# Nanobody design against a Bacillales acyl-CoA thioester hydrolase

The surface that this nanobody covered on its target, an acyl-CoA thioester hydrolase from Bacillales, consisted of a charged loop, an arginine on a nearby helix, and a largely hydrophobic patch of strand and loop residues. Nothing was measured: all structures and outcomes here were computed predictions.

Target sequence: MSGVTYELSVQWGDTDAAGIVYYPNYYKWMDQATHNFFKSIEFATSRLMKEEQIGLPLLETRCNFFQPLVFEDPFIISTTVIEIRDKVFQLSHRFYKESELVAEGSEVRAWTSFEGNKPKAVSIPGVVREKMVIA

Starting nanobody: QVQLVESGGGSVQAGGSLRLSCAASGVTSILSDMGWFRQAPGKQREFVAAIFLESGDTYYADSVKGRFTITRDNAKNTMYLQMDSLKPEDTAVYYCNALDLGGDLSLSYYWGQGTQVTVSS

Structure prediction before any mutation:
């Protein structure tokens, strides 16, 4: 298992009446895994916004579900970089319970400046690109 | 609507060269970047090379670095992939790809239909 890992456990409020995780929580968790990924490569998203006025708005996201998760299940999300374009990048998020792949999703995000009146996609800096490739 | 048309594929002996072309038509906005991907039978599509259209920066997969060169003809909206020192492992369908990211952050990916490259040992 490769990539940057993010460890979680299913809370009561994450589940639905059938006792399995309510699907929107996978998307919430992928977003959290993305923040964890950027923190791990020393470009925490809070720092990007505060210091550089850079945000990472989501352009596309998807998730496939293979096995359910239930209350108190420990699981991990393994995040890898699928692709880095000039201004856009794609991450893969693989969800594992006891080494079994239970869900797999992806996110496409833009490197976006919020300095002006409108958000504007800008080139991913070389130093960030290098850290993303190594991770 | 952007359309990408590849050409220049064919068969060549190991150690030979080929030059692929990708002509872009229907471009109404500035594309962010263009590149080449390839897919061998029974394998997943893999990245080969990219060119960022604003900076002119180029990037290559390790397996082709030093052997392949991506270039662009700004006047003709055409991208090229010069493939030298070809190996049988380079045999694949090669796809041209472009990304259009609008000012409203609208995202469009464009793919060509592919051109076959076959390298004989």
């Amino acid at each position: 298992m490769s990539g940057v890992t993010y460890e979680l456990s299913v809370q009561w409020g994450d589940t639905d009446a059938a006792g399995i995780v309510y699907y929107p929580n996978y998307y919430k968790w992928m977003d959290q895994a993305t923040h964890n990924f950027f923190k791990s490569i020393e470009f925490a998203t809070s720092r990007l916004m505060k210091e550089e006025q850079i945000g990472l708005p989501l352009l596309e996201t998807r998730c496939n579900f293979f096995q359910p998760l239930v209350f108190e299940d420990p699981f991990i999300i393994s995040t890898t970089v699928i692709e880095i374009r000039d201004k856009v990048f794609q991450l893969s998020h693989r969800f594992y319970k006891e080494s079994e792949l239970v869900a797999e999703g992806s996110e496409v995000r833009a490197w976006t400046s919020f300095e002006g009146n409108k958000p504007k996609a800008v080139s991913i800096p070389g130093v960030v690109r290098e850290k993303m490739v190594i991770a | 609507q952007v359309q990408l048309v590849e050409s220049g594929g064919g068969s060549v002996q190991a150690g030979g060269s080929l030059r692929l072309s990708c002509a872009a038509s229907g471009v109404t906005s500035i594309l962010s970047d263009m590149g080449w991907f390839r897919q061998a039978p029974g394998k997943q599509r893999e990245f080969v090379a990219a060119i960022f259209l604003e900076s002119g920066d180029t990037y290559y997969a390790d397996s082709v670095k030093g052997r392949f060169t991506i270039t662009r003809d700004n006047a003709k909206n055409t991208m090229y992939l010069q493939m030298d020192s070809l190996k049988p492992e380079d045999t694949a369908v090669y796809y041209c790809n472009a990304l259009d990211l609008g000012g409203d952050l609208s995202l469009s990916y464009y793919w060509g239909q592919g051109t076959q490259v076959t390298v004989s040992s």

Numbering is sequential along each chain and follows no antibody scheme. Residues belong to the binder unless marked as the target's. Each trial changed the best design so far, called the parent, and only improvements were carried forward.

Trial 1. L107K/Y109F changed CDR3, where L107 lay against target L59 and E60 and Y109 only grazed the surface. The pair yielded a binder predicted to grip the target less firmly than the parent. K107 kept both contacts, reached target V108 and formed a salt bridge with target E60, while F109 met target R85. These added contacts did not explain the loss.

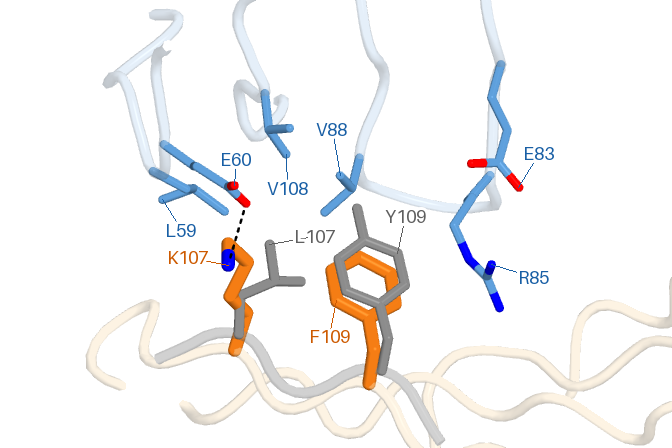
L107K/Y109F near target L59, E60, R85 and V108, with old side chains gray, new ones orange and target residues blue. Dashes in these pictures mark polar contacts in a single prediction; the text counts only contacts that most of the models share.

Trial 2. N97Y replaced a CDR3 asparagine that hydrogen-bonded to target R85. Predicted binding showed a large loss relative to the parent. Y97 still bonded to that arginine, but D33 lost its salt bridge to it, suggesting that the bulky ring disturbed an important charge pair.

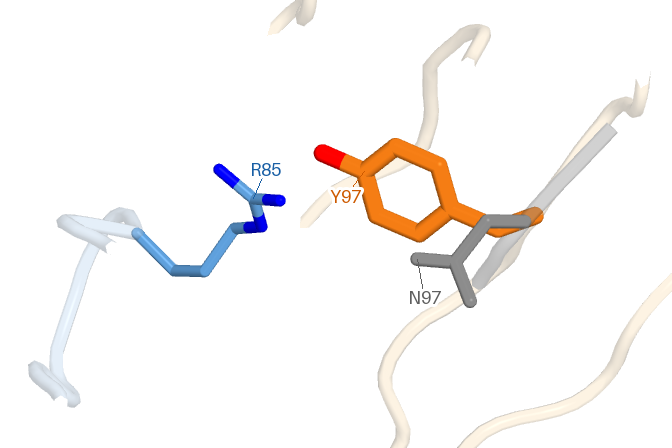
N97Y beside target R85.

Trial 3. G103D put an acid at a CDR3 position that only brushed target P119. Variant and parent were predicted to bind about equally. The aspartate stayed just as peripheral, which probably explained the tie.

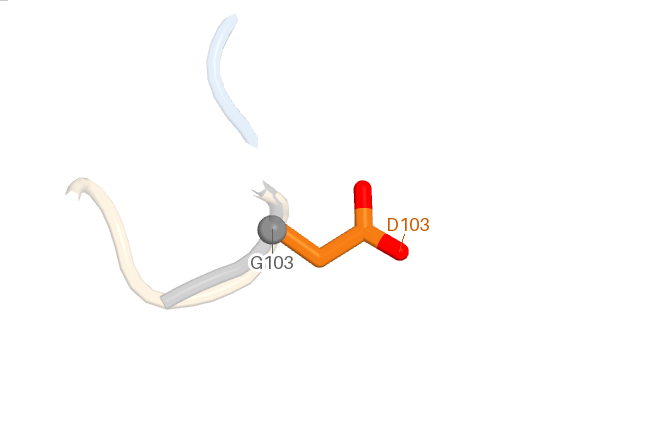
G103D, with no target residue near enough to draw.

Trial 4. A98D replaced a CDR3 alanine in marginal contact with target R85. The resulting binder was predicted to grip far less firmly than the parent. It could not be placed reliably on the target, perhaps because a charge at the base of CDR3 upset the loop's shape.

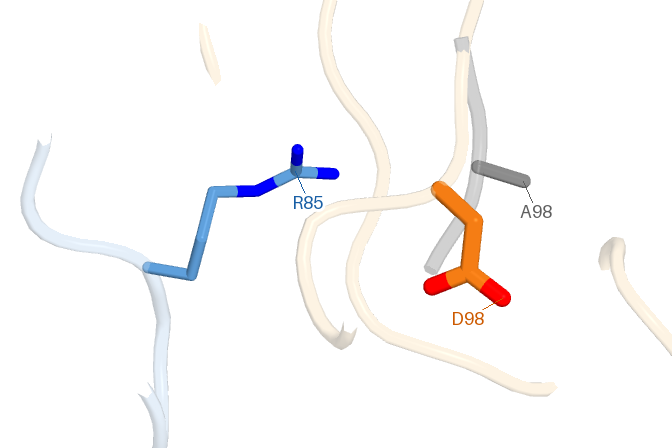
A98D laid onto the parent's pose, near target R85.

Trial 5. F52Y/L99M changed F52 in CDR2, which rested on target R85, D86 and R129, and L99 in CDR3, which touched target R85. Computed binding was about level with the parent. Y52 added a hydrogen bond to target R129 and M99 reached target V88, while L107 left target E60. Both changes apparently preserved the existing packing roles without a net benefit.

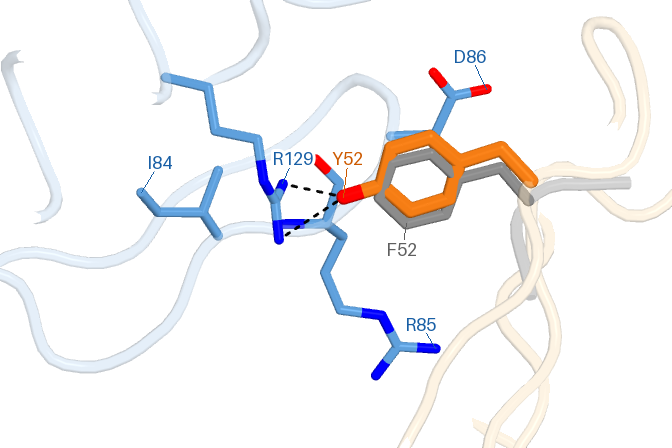
F52Y among target I84, R85, D86 and R129.

Trial 6. Y59E/L107Y replaced a CDR2 tyrosine lying against target R129 and the leucine on target L59 and E60. Set against the parent, the variant was predicted to bind about the same. E59 formed a salt bridge with target R129, and Y107 added contact with target V108 and a hydrogen bond to target E60. The new polar contacts may only have repaid the cost of shedding water.

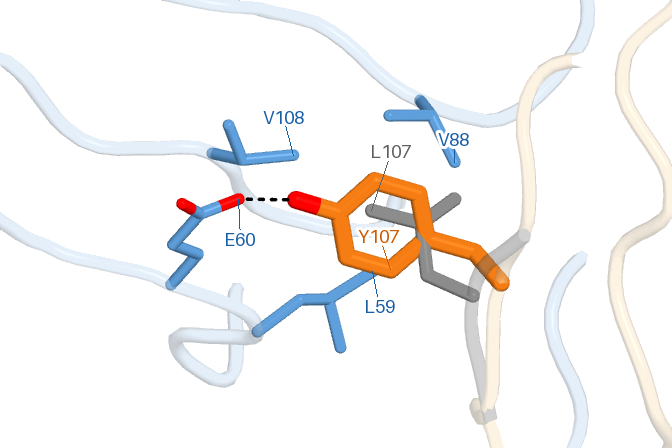
L107Y near target L59, E60, V88 and V108.

Trial 7. S32D/Y59S changed a CDR1 serine at the fringe of target D86 and K87, along with the tyrosine on target R129. This yielded a binder predicted to grip more firmly, and it became the parent. D32 formed a salt bridge with target K87 in place of E54, also inheriting its closeness to the like-charged target D86. S59 touched target I84 and hydrogen-bonded to its backbone, D57 paired with target R129, and framework F37 and F47 met target E83. Removing the tyrosine may have let this face settle closer, although neither change was tested alone.

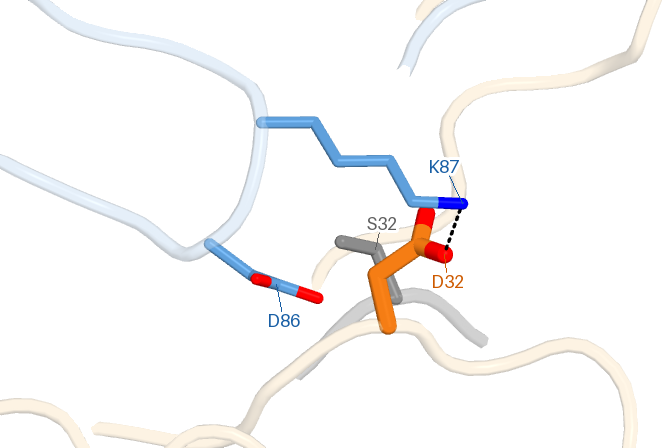
S32D beside target D86 and K87.

Trial 8. Y109W enlarged a CDR3 residue that skimmed target E83 and R85. The predicted result was a loss of binding relative to the parent. W109 hydrogen-bonded to target E60, but packing was lost between D32 and target K87 and between D33 and target D86. The larger ring may have shifted CDR1 on the charged loop.

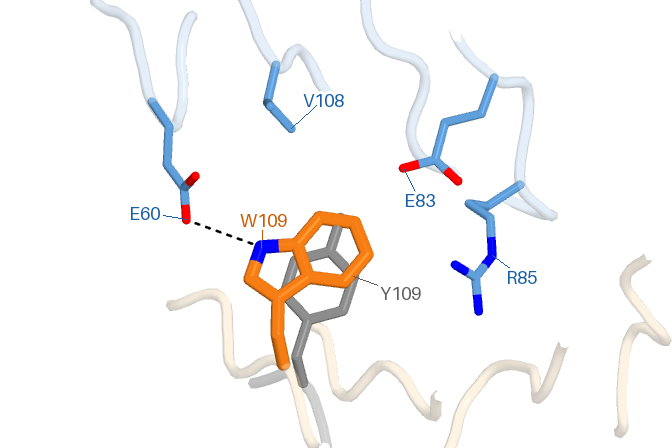
Y109W near target E60, E83, R85 and V108.

Trial 9. D33T removed a CDR1 acid that nestled against target R85 and D86, forming a salt bridge with the first and a hydrogen bond to the backbone of the second. The variant was predicted to bind far more weakly than the parent. T33 kept the hydrogen bond but lost the salt bridge. The pairing of D32 with target K87 and the framework contacts with target E83 also disappeared, suggesting that D33 anchored the wider interface.

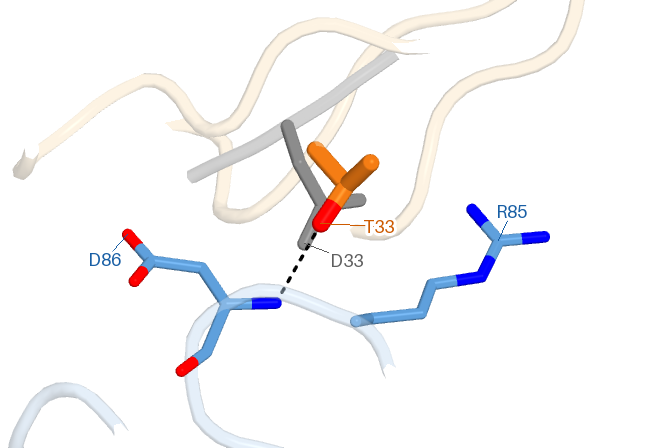
D33T beside target R85 and D86.

Trial 10. L101I altered a CDR3 leucine resting on target V88 and A121. It gave a binder with a firmer predicted grip, which became the parent. I101 kept both contacts and added target K87, so its different branching probably suited this patch better.

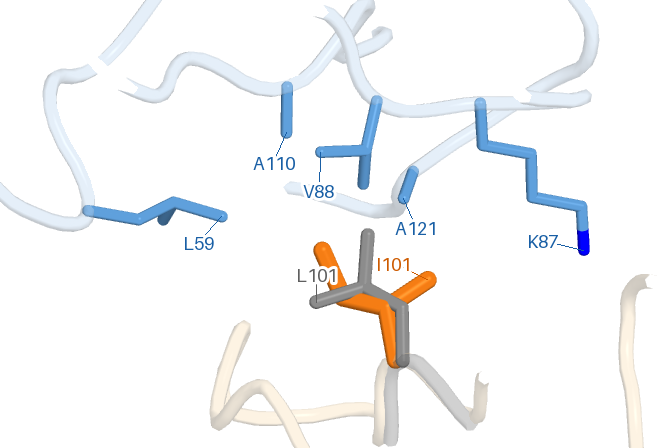
L101I among target L59, K87, V88, A110 and A121.

Trial 11. D33Y replaced the acid that held target R85 and the backbone of target D86. Modelled binding fell far below that of the parent. No dependable pose emerged, consistent with a need for the charge and perhaps too little room for a ring.

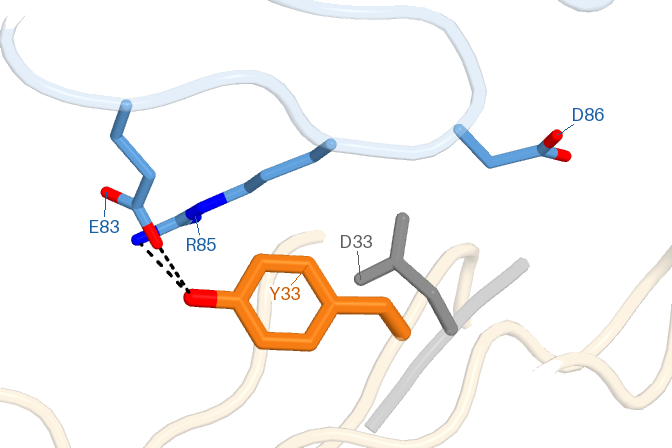
D33Y near target E83, R85 and D86.

Trial 12. L105V/S108K changed CDR3, where L105 touched target T112 and A121 and S108 had no lasting contact. Variant and parent were expected to bind about equally. V105 kept target A121 and traded target T112 for target P119 and K120, apparently an even exchange, while K108 found no steady partner.

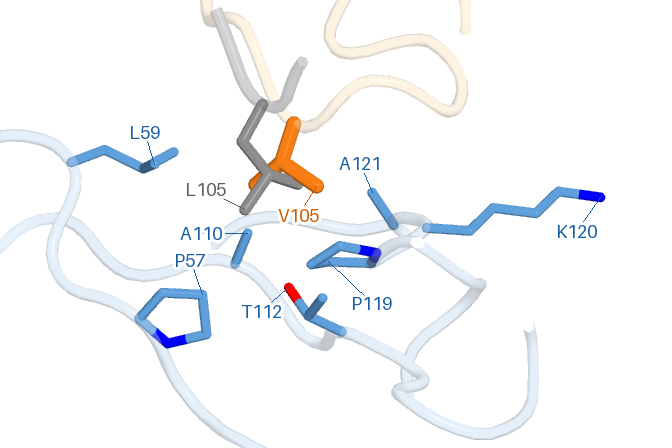
L105V near target T112, P119, K120 and A121.

Trial 13. F52Y/L107A changed the ring on target R85, D86 and R129 and the leucine on target L59. The pair yielded a binder predicted to hold the target far less firmly than the parent. Its placement was uncertain. Since F52Y had been tolerated in trial 5, lost hydrophobic contact at binder position 107 was the likelier cause, though the backgrounds differed.

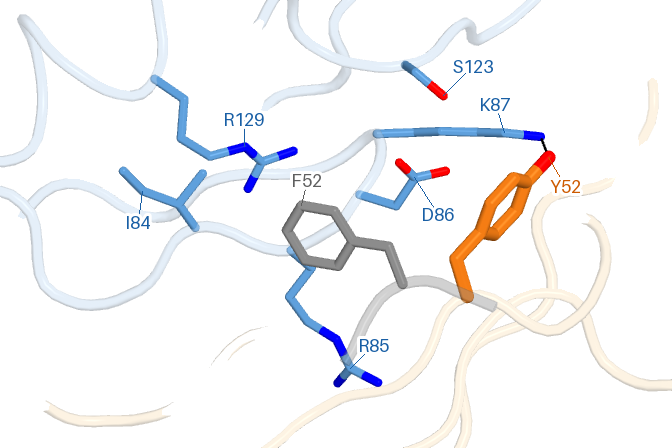
F52Y near target R85, D86, K87 and R129.

Trial 14. F52D/S59Y replaced the same ring and the serine bonded to the backbone of target I84. Predicted binding showed a large loss against the parent, and no clear binding arrangement was found. An acid near target D86 could have been repelled, or the restored tyrosine could have crowded the interface.

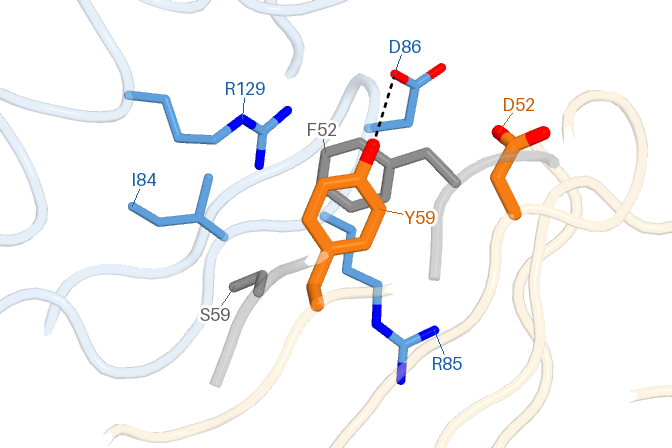
F52D/S59Y among target I84, R85, D86 and R129.

Trial 15. D33E/S59T lengthened the acid paired with target R85 and added a methyl group to the serine on target I84. Compared with the parent, the variant was predicted to bind far more weakly. Its contacts could not be assigned with confidence. Given the other changes at binder position 33, glutamate was plausibly too long, despite keeping the charge.

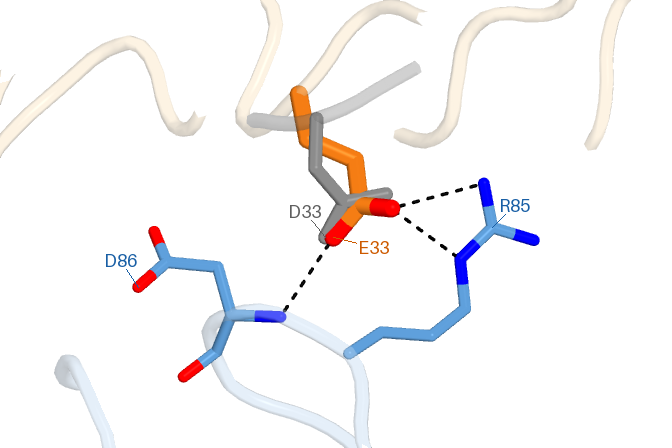
D33E beside target R85 and D86.

Trial 16. S59T/L107P changed the serine on target I84 and the leucine on target L59. The resulting binder was predicted to grip more firmly and became the parent. Both new residues kept their predecessors' contacts, while A50 left target R85 and I101 left target K87, so contacts did not explain the gain. Proline may have stiffened CDR3, but its effect was not isolated. The tolerance of T59 here pointed to D33E as the problem in trial 15.

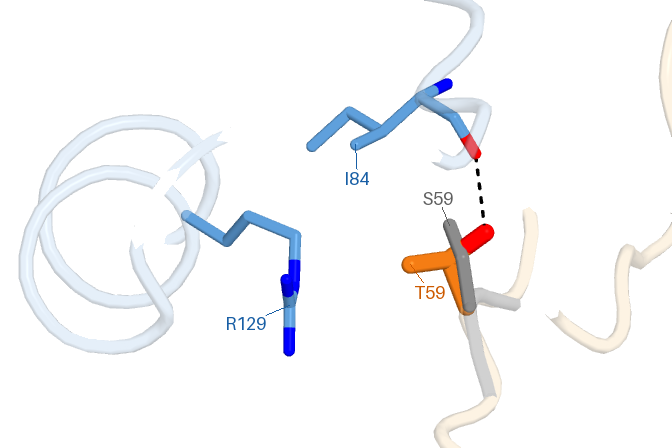
S59T near target I84 and R129.

Trial 17. F52W/I101L enlarged the ring on target R85, D86 and R129 and reverted the isoleucine on target V88 and A121. The computed result was a large loss of binding relative to the parent, with no trustworthy pose. Leucine had been accommodated in earlier parents, so crowding by tryptophan was the stronger suspect.

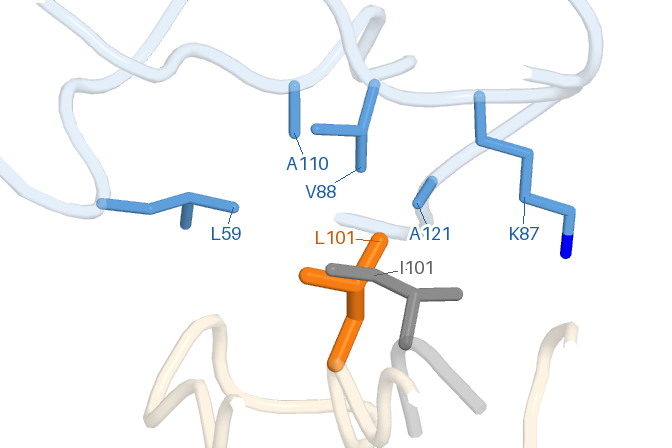
I101L among target L59, K87, V88, A110 and A121.

The best design came from trial 16 and carried S32D/Y59T/L101I/L107P relative to the start. It was predicted to bind far better than the starting nanobody, and its interface was modelled with confidence.

Final nanobody: QVQLVESGGGSVQAGGSLRLSCAASGVTSILDDMGWFRQAPGKQREFVAAIFLESGDTTYADSVKGRFTITRDNAKNTMYLQMDSLKPEDTAVYYCNALDIGGDLSPSYYWGQGTQVTVSS

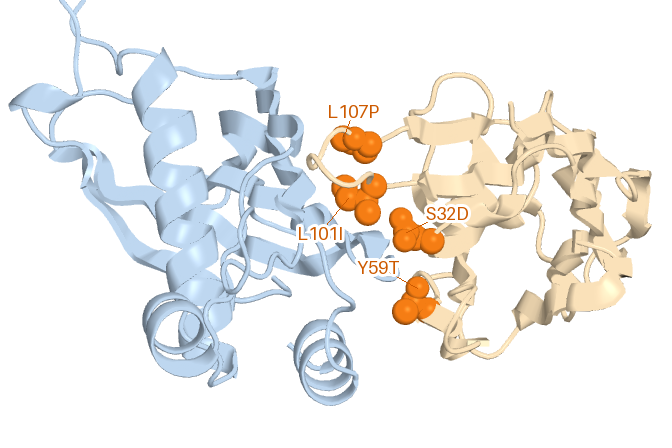
The final complex, with the target pale blue, the binder pale orange and the side chains of S32D/Y59T/L101I/L107P as orange spheres.

The predictions favored a binder built around target R85, with aspartate at binder position 33 for the salt bridge, N97 for a hydrogen bond, and F52 and L99 for packing. Around this core, they favored acids at binder positions 32 and 57 facing target K87 and R129, a small hydroxyl side chain at 59 for the backbone of target I84, and framework phenylalanines against target E83. In CDR3, nonpolar I101, L105 and P107 covered target V88, A121 and L59, while binder positions 103 and 108 tolerated charge.

The predictions argued against replacing D33, adding bulk at N97 or Y109, or putting an acid at A98. Less certainly, because those changes came in pairs, they disfavored aspartate or tryptophan at binder position 52 and alanine or lysine at 107. Preserving the fit around the target's charged loop appeared to matter more than adding contacts elsewhere.